Researcher: The target is Gp15, a bacteriophage protein from Bacillota, or possibly one domain of it.

Its sequence: MKKWSHLYDFKQNQSSKENFRWYDLYEDWDLIEASFAQQYGIRLRHEPYMPWSEFSALLTGLNHETPLGQIISIRSEDDKDMLKNFSAKEKKLRNEWRSKEAKRLIKDNPDIIESQLSGLQSALKAAYTN

The starting minibinder, 92 residues long: MTQEELIRELIREVASEYLDDPEEVEEVVDAIVELLKERGLKTVEEILENLTFRLIREIAEGLIEKLDVDPEDKSAMYNIVVEAMEKLGEAA

Structure prediction before any mutation:
């Protein structure tokens, strides 16, 4: 049952900045589906034959007004003035995501360089302070 | 090299980036190949011709069910399937 407990999803990005994910295809599936409906009028559950290349292009084209775009904005916000205006729910969403993602990156990359580690430590501290 | 050997090698390359244990890598490879065969997909060309959003979701959900994947590992299994299927389509 737990043979996958050491599995760690680190390999989605090609650069050190892109290694910190702001969404996940599996965990955020409902937001992706809602975003396609809102922005494109596409109901993904009714599109059995949409080519994957088309899905991928449309996914990268989602804007900040969609549900996925909004959650990405919350997760990625670093502006202190914006953060003090976040609701308790928004802070919780942001901190839980950043803590989980930082732990994944640290666990899966023991040779991570100092600048990346400093950024990850800041994200972990933010996750634990509110 | 046979098509099955090519397909297995490409899936193994992706899975080994996510999994440290070679036995776990081979379990994932075997499961994905079996799921493709169940759907009549035996070559990279056939995979590319059918490479849809639905296919990738079906293979990923099938993998998770077949290996009884724990909740915390489901995201990684989806990403393995996505990357593997993309690599297979690129090889066509």
């Amino acid at each position: 049952m737990k043979k996958w407990s050491h599995l760690y999803d680190f390999k989605q990005n090609q650069s050190s900045k892109e290694n910190f994910r702001w969404y996940d295809l599996y965990e955020d599936w409902d937001l992706i589906e809602a975003s396609f409906a809102q922005q494109y009028g596409i109901r993904l559950r009714h599109e059995p034959y949409m080519p994957w290349s088309e899905f991928s292009a449309l996914l990268t084209g989602l804007n900040h007004e969609t549900p996925l775009g909004q959650i990405i904005s919350i997760r990625s916000e670093d502006d202190k003035d914006m953060l003090k205006n976040f609701s308790a729910k928004e802070k919780k969403l942001r901190n839980e995501w950043r803590s989980k993602e930082a732990k994944r990156l640290i666990k899966d990359n023991p040779d991570i360089i100092e600048s990346q580690l400093s950024g990850l430590q800041s994200a972990l501290k933010a996750a634990y302070t509110n | 090299m046979t098509q099955e050997e090519l397909i297995r090698e490409l899936i193994r390359e992706v899975a080994s980036e996510y999994l440290d244990d070679p036995e776990e890598v081979e379990e994932v490879v075997d499961a994905i190949v079996e799921l493709l065969k169940e759907r009549g997909l035996k070559t990279v060309e056939e995979i590319l011709e059918n490479l849809t959003f639905r296919l990738i979701r079906e293979i990923a959900e099938g993998l998770i069910e077949k290996l009884d994947v724990d909740p915390e590992d489901k995201s990684a299994m989806y990403n393995i399937v996505v990357e593997a299927m993309e690599k297979l389509g690129e090889a066509a």

Where does it sit?

Modeller: On a patch formed by target residues D24 to W29 and P48 to F55, which the binder meets with helices 4 and 5 and the loop before helix 4. Every structure and binding outcome here is predicted, not measured. Mutations are always in the binder, and each mutant is compared with the parent sequence, meaning the best design so far.

Researcher: Is the combination E24R, I56Y, L67N and D73L deleterious to binding?

Modeller: Yes, it is predicted to be severely deleterious, leaving no reliable binding pose. Only I56, in helix 4, had a steady contact, against target W52. Tyrosine may be too bulky there, though L67N could also disturb the binder's fold.

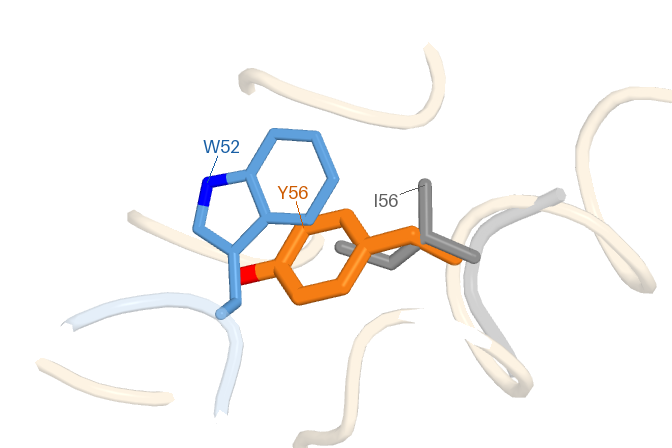
I56Y beside target W52, with the old side chain gray, the new one orange and target residues blue. The close-ups each come from a single predicted structure, whose polar contacts are dashed; some don't hold up in repeat predictions, and the text doesn't count them.

Researcher: Do Y18Q, L51N, F53A and Y78R impair binding?

Modeller: Yes, predicted binding is badly impaired, and the binder's placement becomes uncertain. F53 lay against target W29, W52 and F55, Y78 against target Y26, and the L51 backbone hydrogen-bonded to target W52. Several contacts are disturbed together, so none can be singled out.

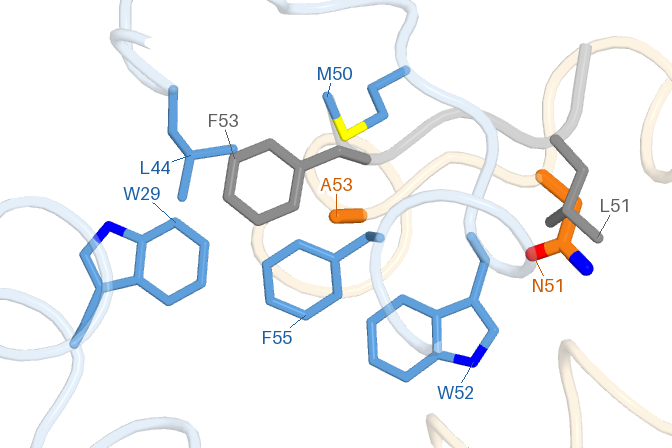
F53A and L51N with target W29, M50, W52 and F55.

Researcher: If we introduced T52N, F53S, V82L and E83R, should we expect improvement?

Modeller: No, expect a steep decline, with no dependable complex. Loop residue T52 rested on target Y49 and M50, and F53 sat among the target's aromatics. V82, in helix 5, fitted against target L25 and W52, where a longer leucine might crowd the interface.

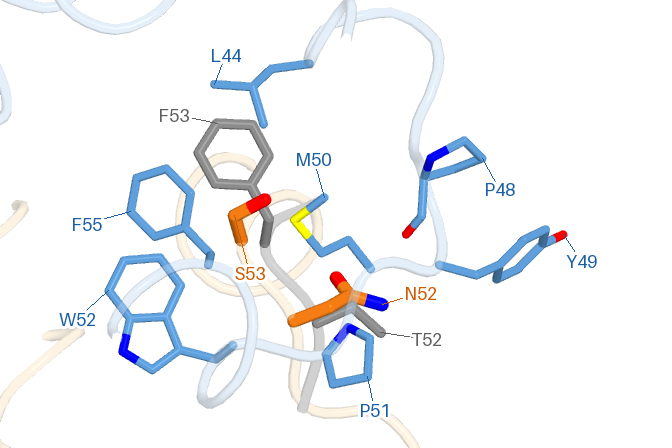
F53S and T52N, laid onto the parent's pose, near target Y49, M50 and W52.

Researcher: True or false: E24D, D68L, S75L and N79K change binding very little.

Modeller: False; predicted binding deteriorates sharply, and no clear pose emerges. S75 and N79, in helix 5, both hydrogen-bonded to target D24. Leucine's side chain cannot do that, and lysine, despite its complementary charge, may be too long.

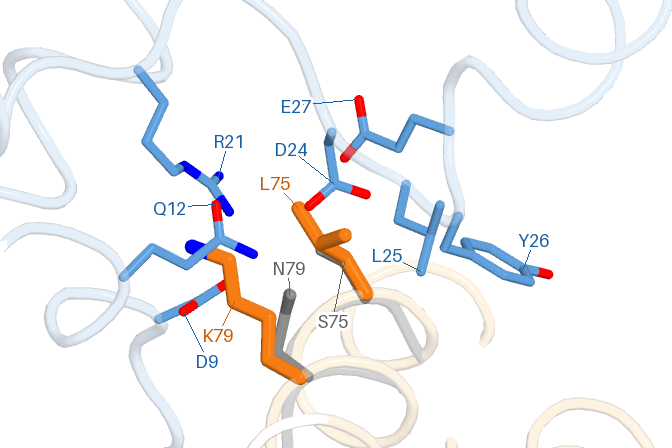
S75L and N79K, laid onto the parent's pose, near target D24 and Y26.

Researcher: What do T2S and E83R do to binding?

Modeller: Nothing notable; predicted binding holds steady. Neither position had a lasting target contact, and the new R83 only grazes target F10, which suggests that helix 5 tolerates a charge reversal there. The starting design remains the parent sequence.

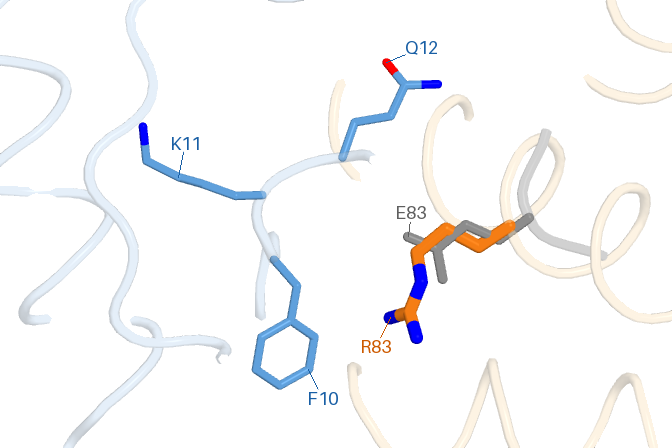
E83R near target F10, K11 and Q12.

Researcher: Are E24Q, R57L, S75I and V82T deleterious together?

Modeller: Yes, strongly so in the prediction, which cannot place the binder reliably. R57 lay against target W29. Isoleucine removes the hydroxyl that S75 offered target D24, while threonine puts a hydroxyl into the nonpolar contact of V82. Either polarity mismatch could contribute.

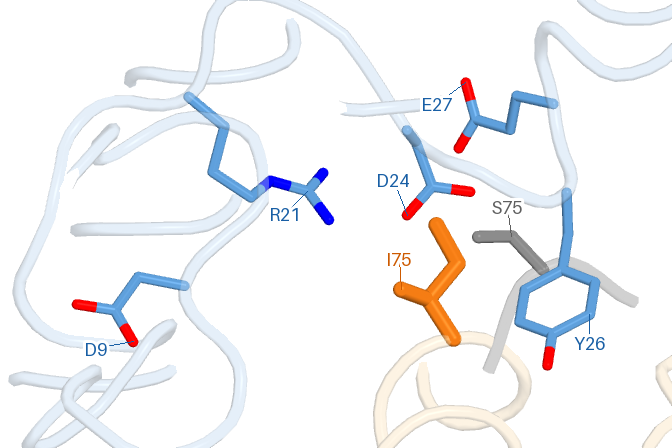
S75I near target D24, Y26 and E27.

Researcher: Do R54N, I64F, K74R and E83R impair binding?

Modeller: No, they improve predicted binding, and all four enter the parent sequence. I64 in helix 4 had no steady contact, whereas F64 reaches target Y26. N54 still meets target P48, R74 still meets Y26, and R83 skims target S15. Binder F53 also gains packing against target E47 and M50. The added aromatic contact is a plausible cause, but it is not isolated.

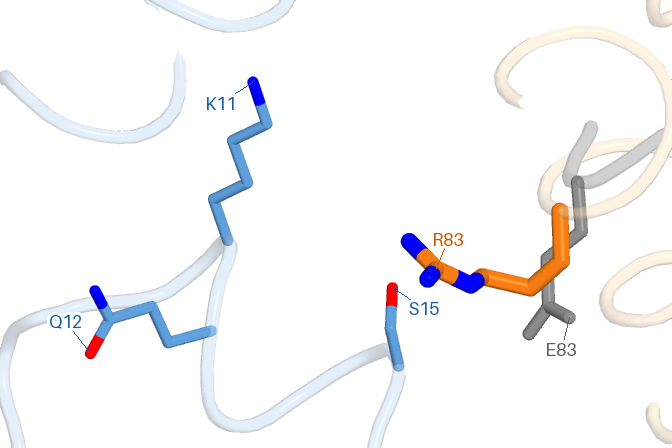
E83R near target K11, Q12 and S15.

Researcher: Should we expect R57N, F64Q, S75A and E86L to improve the binder?

Modeller: No, expect a large decline. Q64 hardly reaches target Y26, where phenylalanine had rested. A75 and L86 stay in contact but lose their hydrogen bonds, to target D24 and W52 respectively, so packing alone seems a poor substitute. Position 57 has no steady contact in either parent or mutant.

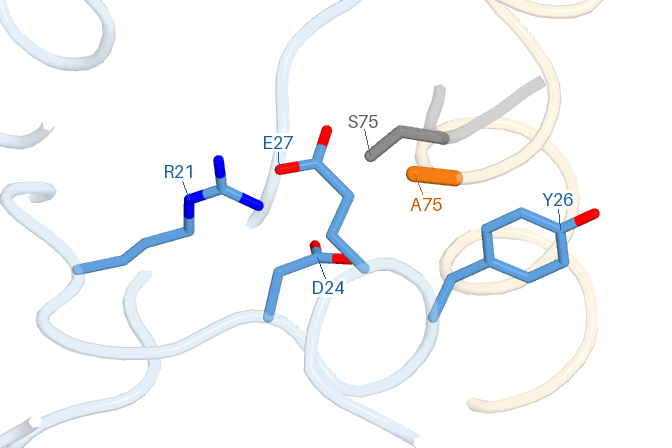
S75A near target D24, Y26 and E27.

Researcher: True or false: R57Q, R74D, Y78W and E86N make little difference.

Modeller: False; modelled binding falls steeply, without a trustworthy pose. R74 and Y78 both leaned on target Y26. Aspartate is short and brings negative charge toward an acidic loop, and tryptophan needs more room. Asparagine may not reach target W52 as E86 did.

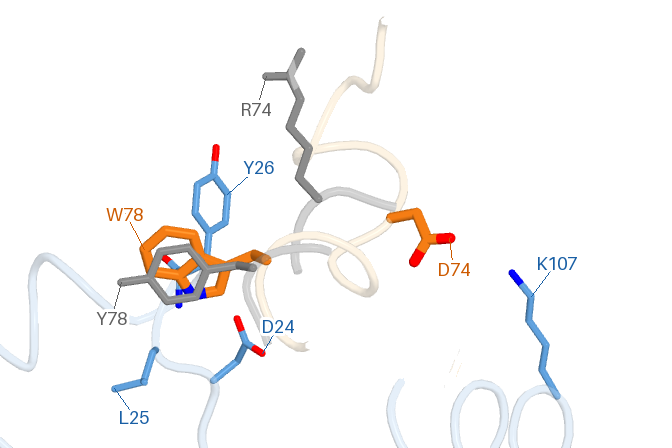
Y78W and R74D near target D24, L25 and Y26.

Researcher: What do D73T, S75N, N79D and R83D do?

Modeller: They weaken predicted binding, though less drastically. N75 hydrogen-bonds to target E27 instead of D24. D79 forms a salt bridge with target R21, but sits close to the like-charged D24, its former hydrogen-bond partner. New contacts elsewhere, including T73 with target W4, apparently do not compensate.

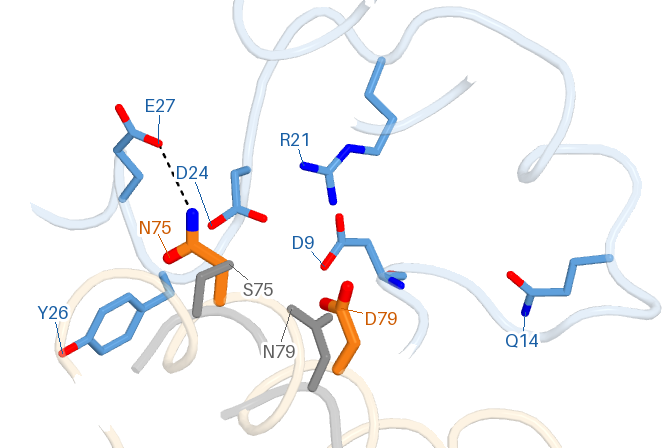
S75N and N79D with target R21, D24, Y26 and E27.

Researcher: Is the set E17A, I56F, Y78F and E86P deleterious?

Modeller: Yes, predicted binding suffers greatly and the pose is unresolved. Proline removes the E86 hydrogen bond to target W52 and may distort helix 5. F56 adds bulk against that same tryptophan. Y78F removes only a hydroxyl, but its own effect cannot be separated.

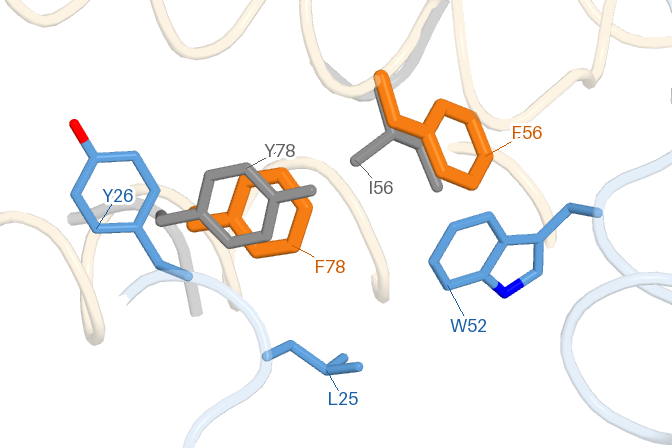
Y78F and I56F near target L25, Y26 and W52.

Researcher: Do I56T, R57I, R74L and Y78L impair binding?

Modeller: Yes, heavily, according to the prediction, which finds no convincing arrangement. Threonine gives target W52 less nonpolar surface than I56 did. The leucines replace the flat guanidinium of R74 and the ring of Y78, shapes that probably suit target Y26 better.

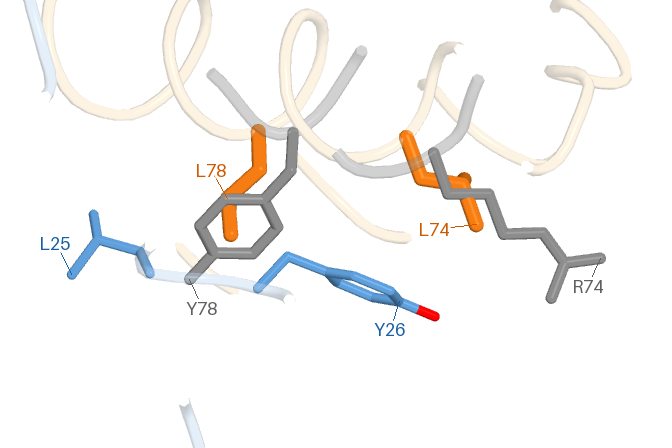
Y78L and R74L near target L25 and Y26.

Researcher: With I56R, Y78D, V82A and E86D, should we expect improvement?

Modeller: No, expect much weaker binding and no well-defined complex. Charges replace the packing of I56 on target W52 and Y78 on target Y26, and burying charge is generally costly. A82 and D86 also shorten side chains that reached W52.

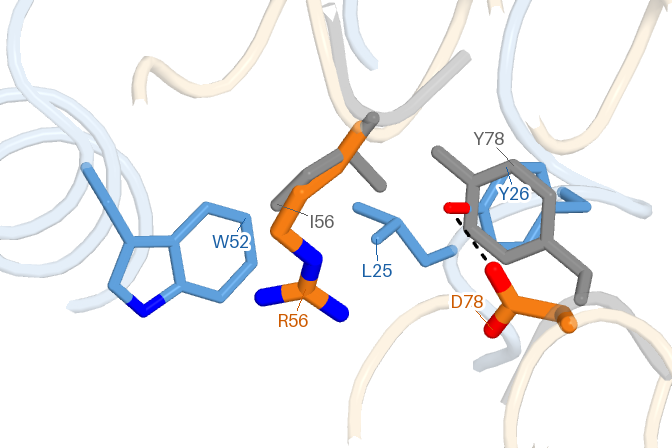
Y78D and I56R near target L25, Y26 and W52.

Researcher: True or false: E17D, L51N, R57T and V82I leave binding much as it is.

Modeller: False; computed binding is far worse, and the pose is in doubt. L51 bonded to target W52 through its backbone, which asparagine retains, and isoleucine adds just one carbon to V82. A tight fit or an altered loop is possible, but the contacts don't settle it.

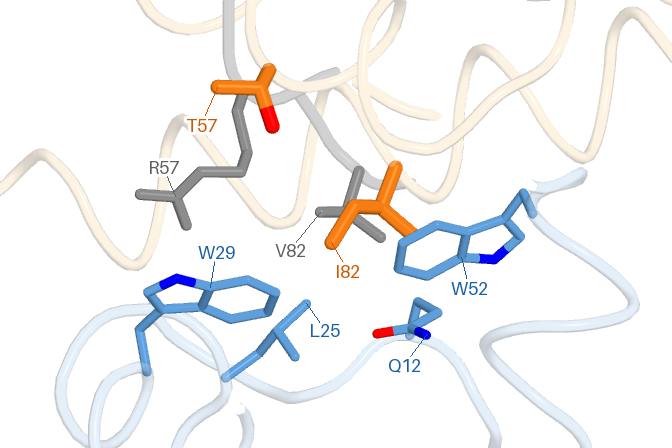
V82I and R57T near target L25, W29 and W52.

Researcher: What do F53G and E61Y do to binding?

Modeller: They strengthen predicted binding, and both join the parent sequence. F53 had packed broadly, against target W29, L44, F55 and others, and its backbone hydrogen-bonded to target M50. Glycine only brushes M50 and W52. The pose shifts, and Y61 in helix 4 meets target Y26, which glutamate had not steadily contacted. Removing the ring may let the binder settle differently, though either mutation could be responsible. The earlier F53A and F53S mutants therefore do not show that the ring is needed.

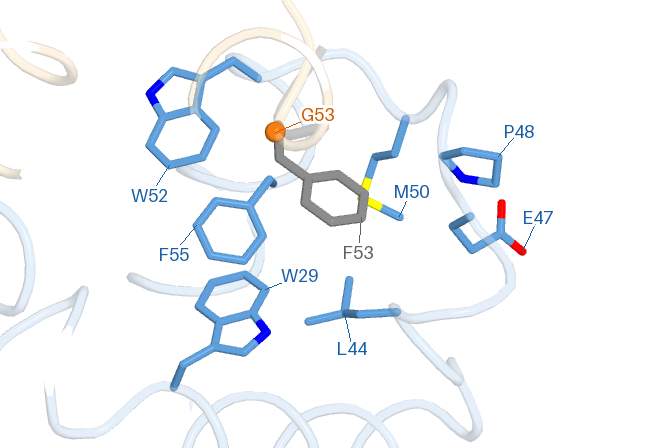
F53G with target W29, L44, M50, W52 and F55.

Researcher: Are T52N and G53S deleterious?

Modeller: No, they are predicted to be neutral, so the parent sequence stays. N52 keeps the contact with target Y49 but loses M50, while S53 settles against target W52. Binder N54 gains a backbone hydrogen bond to target P48. These small exchanges may cancel out.

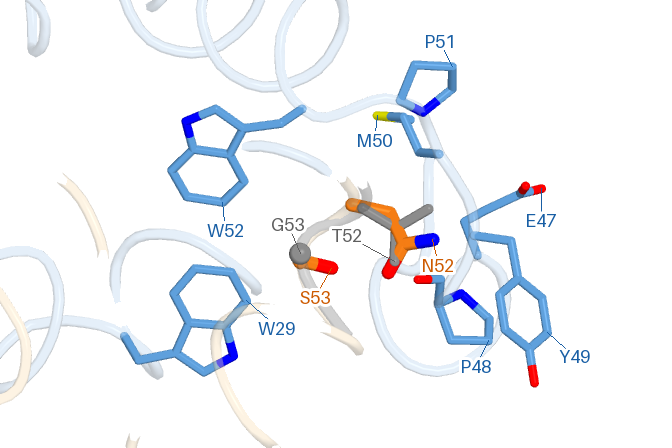
T52N and G53S near target P48, Y49, M50 and W52.

Researcher: Do Y18T, F64I, R74L and Y78V impair binding?

Modeller: Yes, predicted binding drops sharply, leaving no credible pose. F64, R74 and Y78 all pressed against target Y26, with Y78 also on L25, while Y18 was peripheral. Smaller aliphatic side chains probably leave that tyrosine poorly covered.

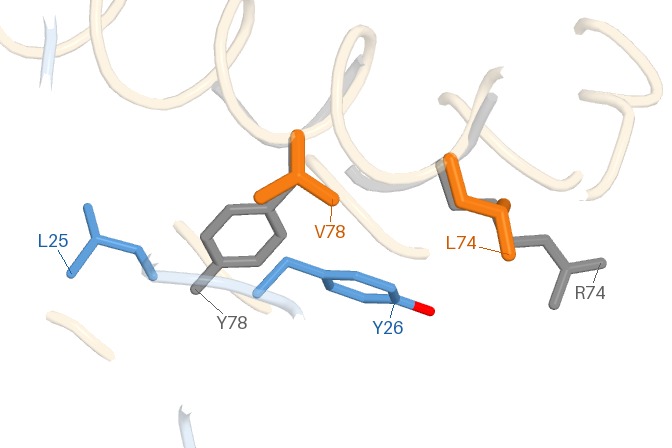
Y78V and R74L, laid onto the parent's pose, near target L25 and Y26.

Researcher: If we introduced N54E and E86S, should we expect improvement?

Modeller: No, expect a large decline. E54 keeps the contact with target P48, but S86 loses the hydrogen bond to target W52 and scarcely reaches it. The pose shifts, bringing binder Y18 and L19 against target L7 to D9. Serine is probably too short, although the new charge at 54 may also matter.

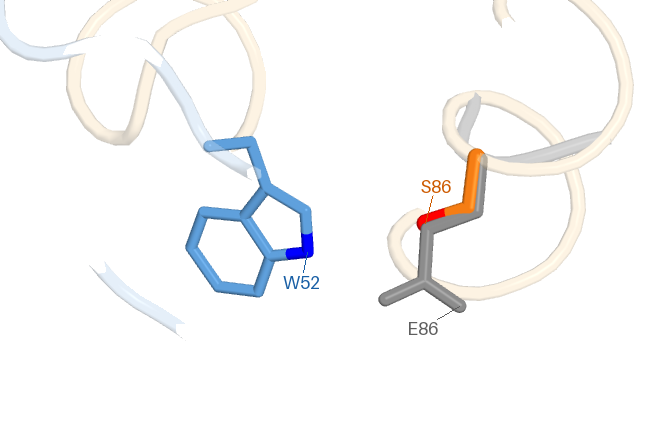
E86S beside target W52, with the old binder laid onto the new pose.

Researcher: True or false: M1P, G62S, L67F and I80L change binding very little.

Modeller: False; predicted binding improves, and all four are kept. None of these positions contacts the target steadily before or after, and binder Y61 loses its contact with target Y26. The contacts don't explain the gain, though better packing or helix stability within the binder might.

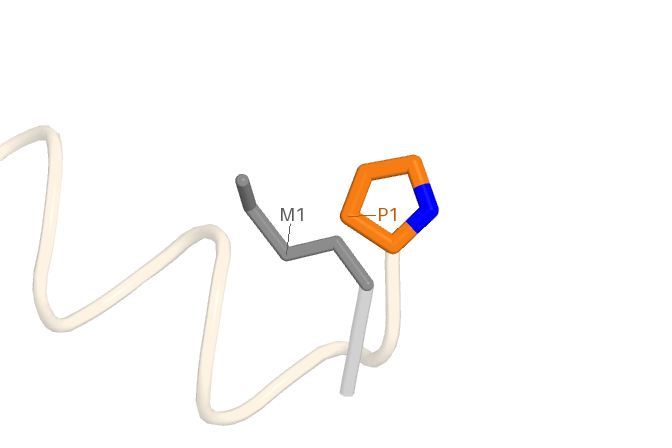
M1P, with no target residue close enough to be drawn.

Researcher: Which design is best overall?

Modeller: That last mutant, which is predicted to bind far better than the start, with a confidently modelled interface. It carries M1P, F53G, R54N, E61Y, G62S, I64F, L67F, K74R, I80L and E83R.

Its sequence: PTQEELIRELIREVASEYLDDPEEVEEVVDAIVELLKERGLKTVEEILENLTGNLIREIAYSLFEKFDVDPEDRSAMYNLVVRAMEKLGEAA

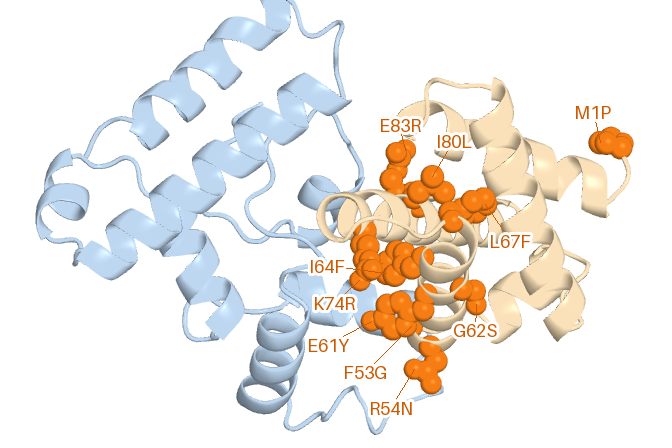
The final complex, with the target pale blue, the binder pale orange and side chains that differ from the start as orange spheres.

Researcher: So what does this target want from a binder?

Modeller: The predictions favor close coverage of two target aromatics and hydrogen bonds to an aspartate. Target W52 takes compact nonpolar side chains at binder I56 and V82, a backbone hydrogen bond from L51, and a glutamate at 86, which in the final model also pairs with target K11. Target Y26 takes the broad, flat groups of F64, R74 and Y78. Target D24 takes small, neutral donors, S75 and N79.

At the edges, binder T52 and N54 rest on the target's P48 to M50 loop, and D73 forms a salt bridge with target K107. Binder position 53 can be glycine or serine in the later designs, and 83 tolerates arginine.

The predictions argue against resizing or charging the side chains at 56 and 82, replacing Y78, shortening E86, putting nonpolar residues at 75, or placing an acid beside target D24. Because the mutations came in groups, these preferences are inferences, and no single one is established alone.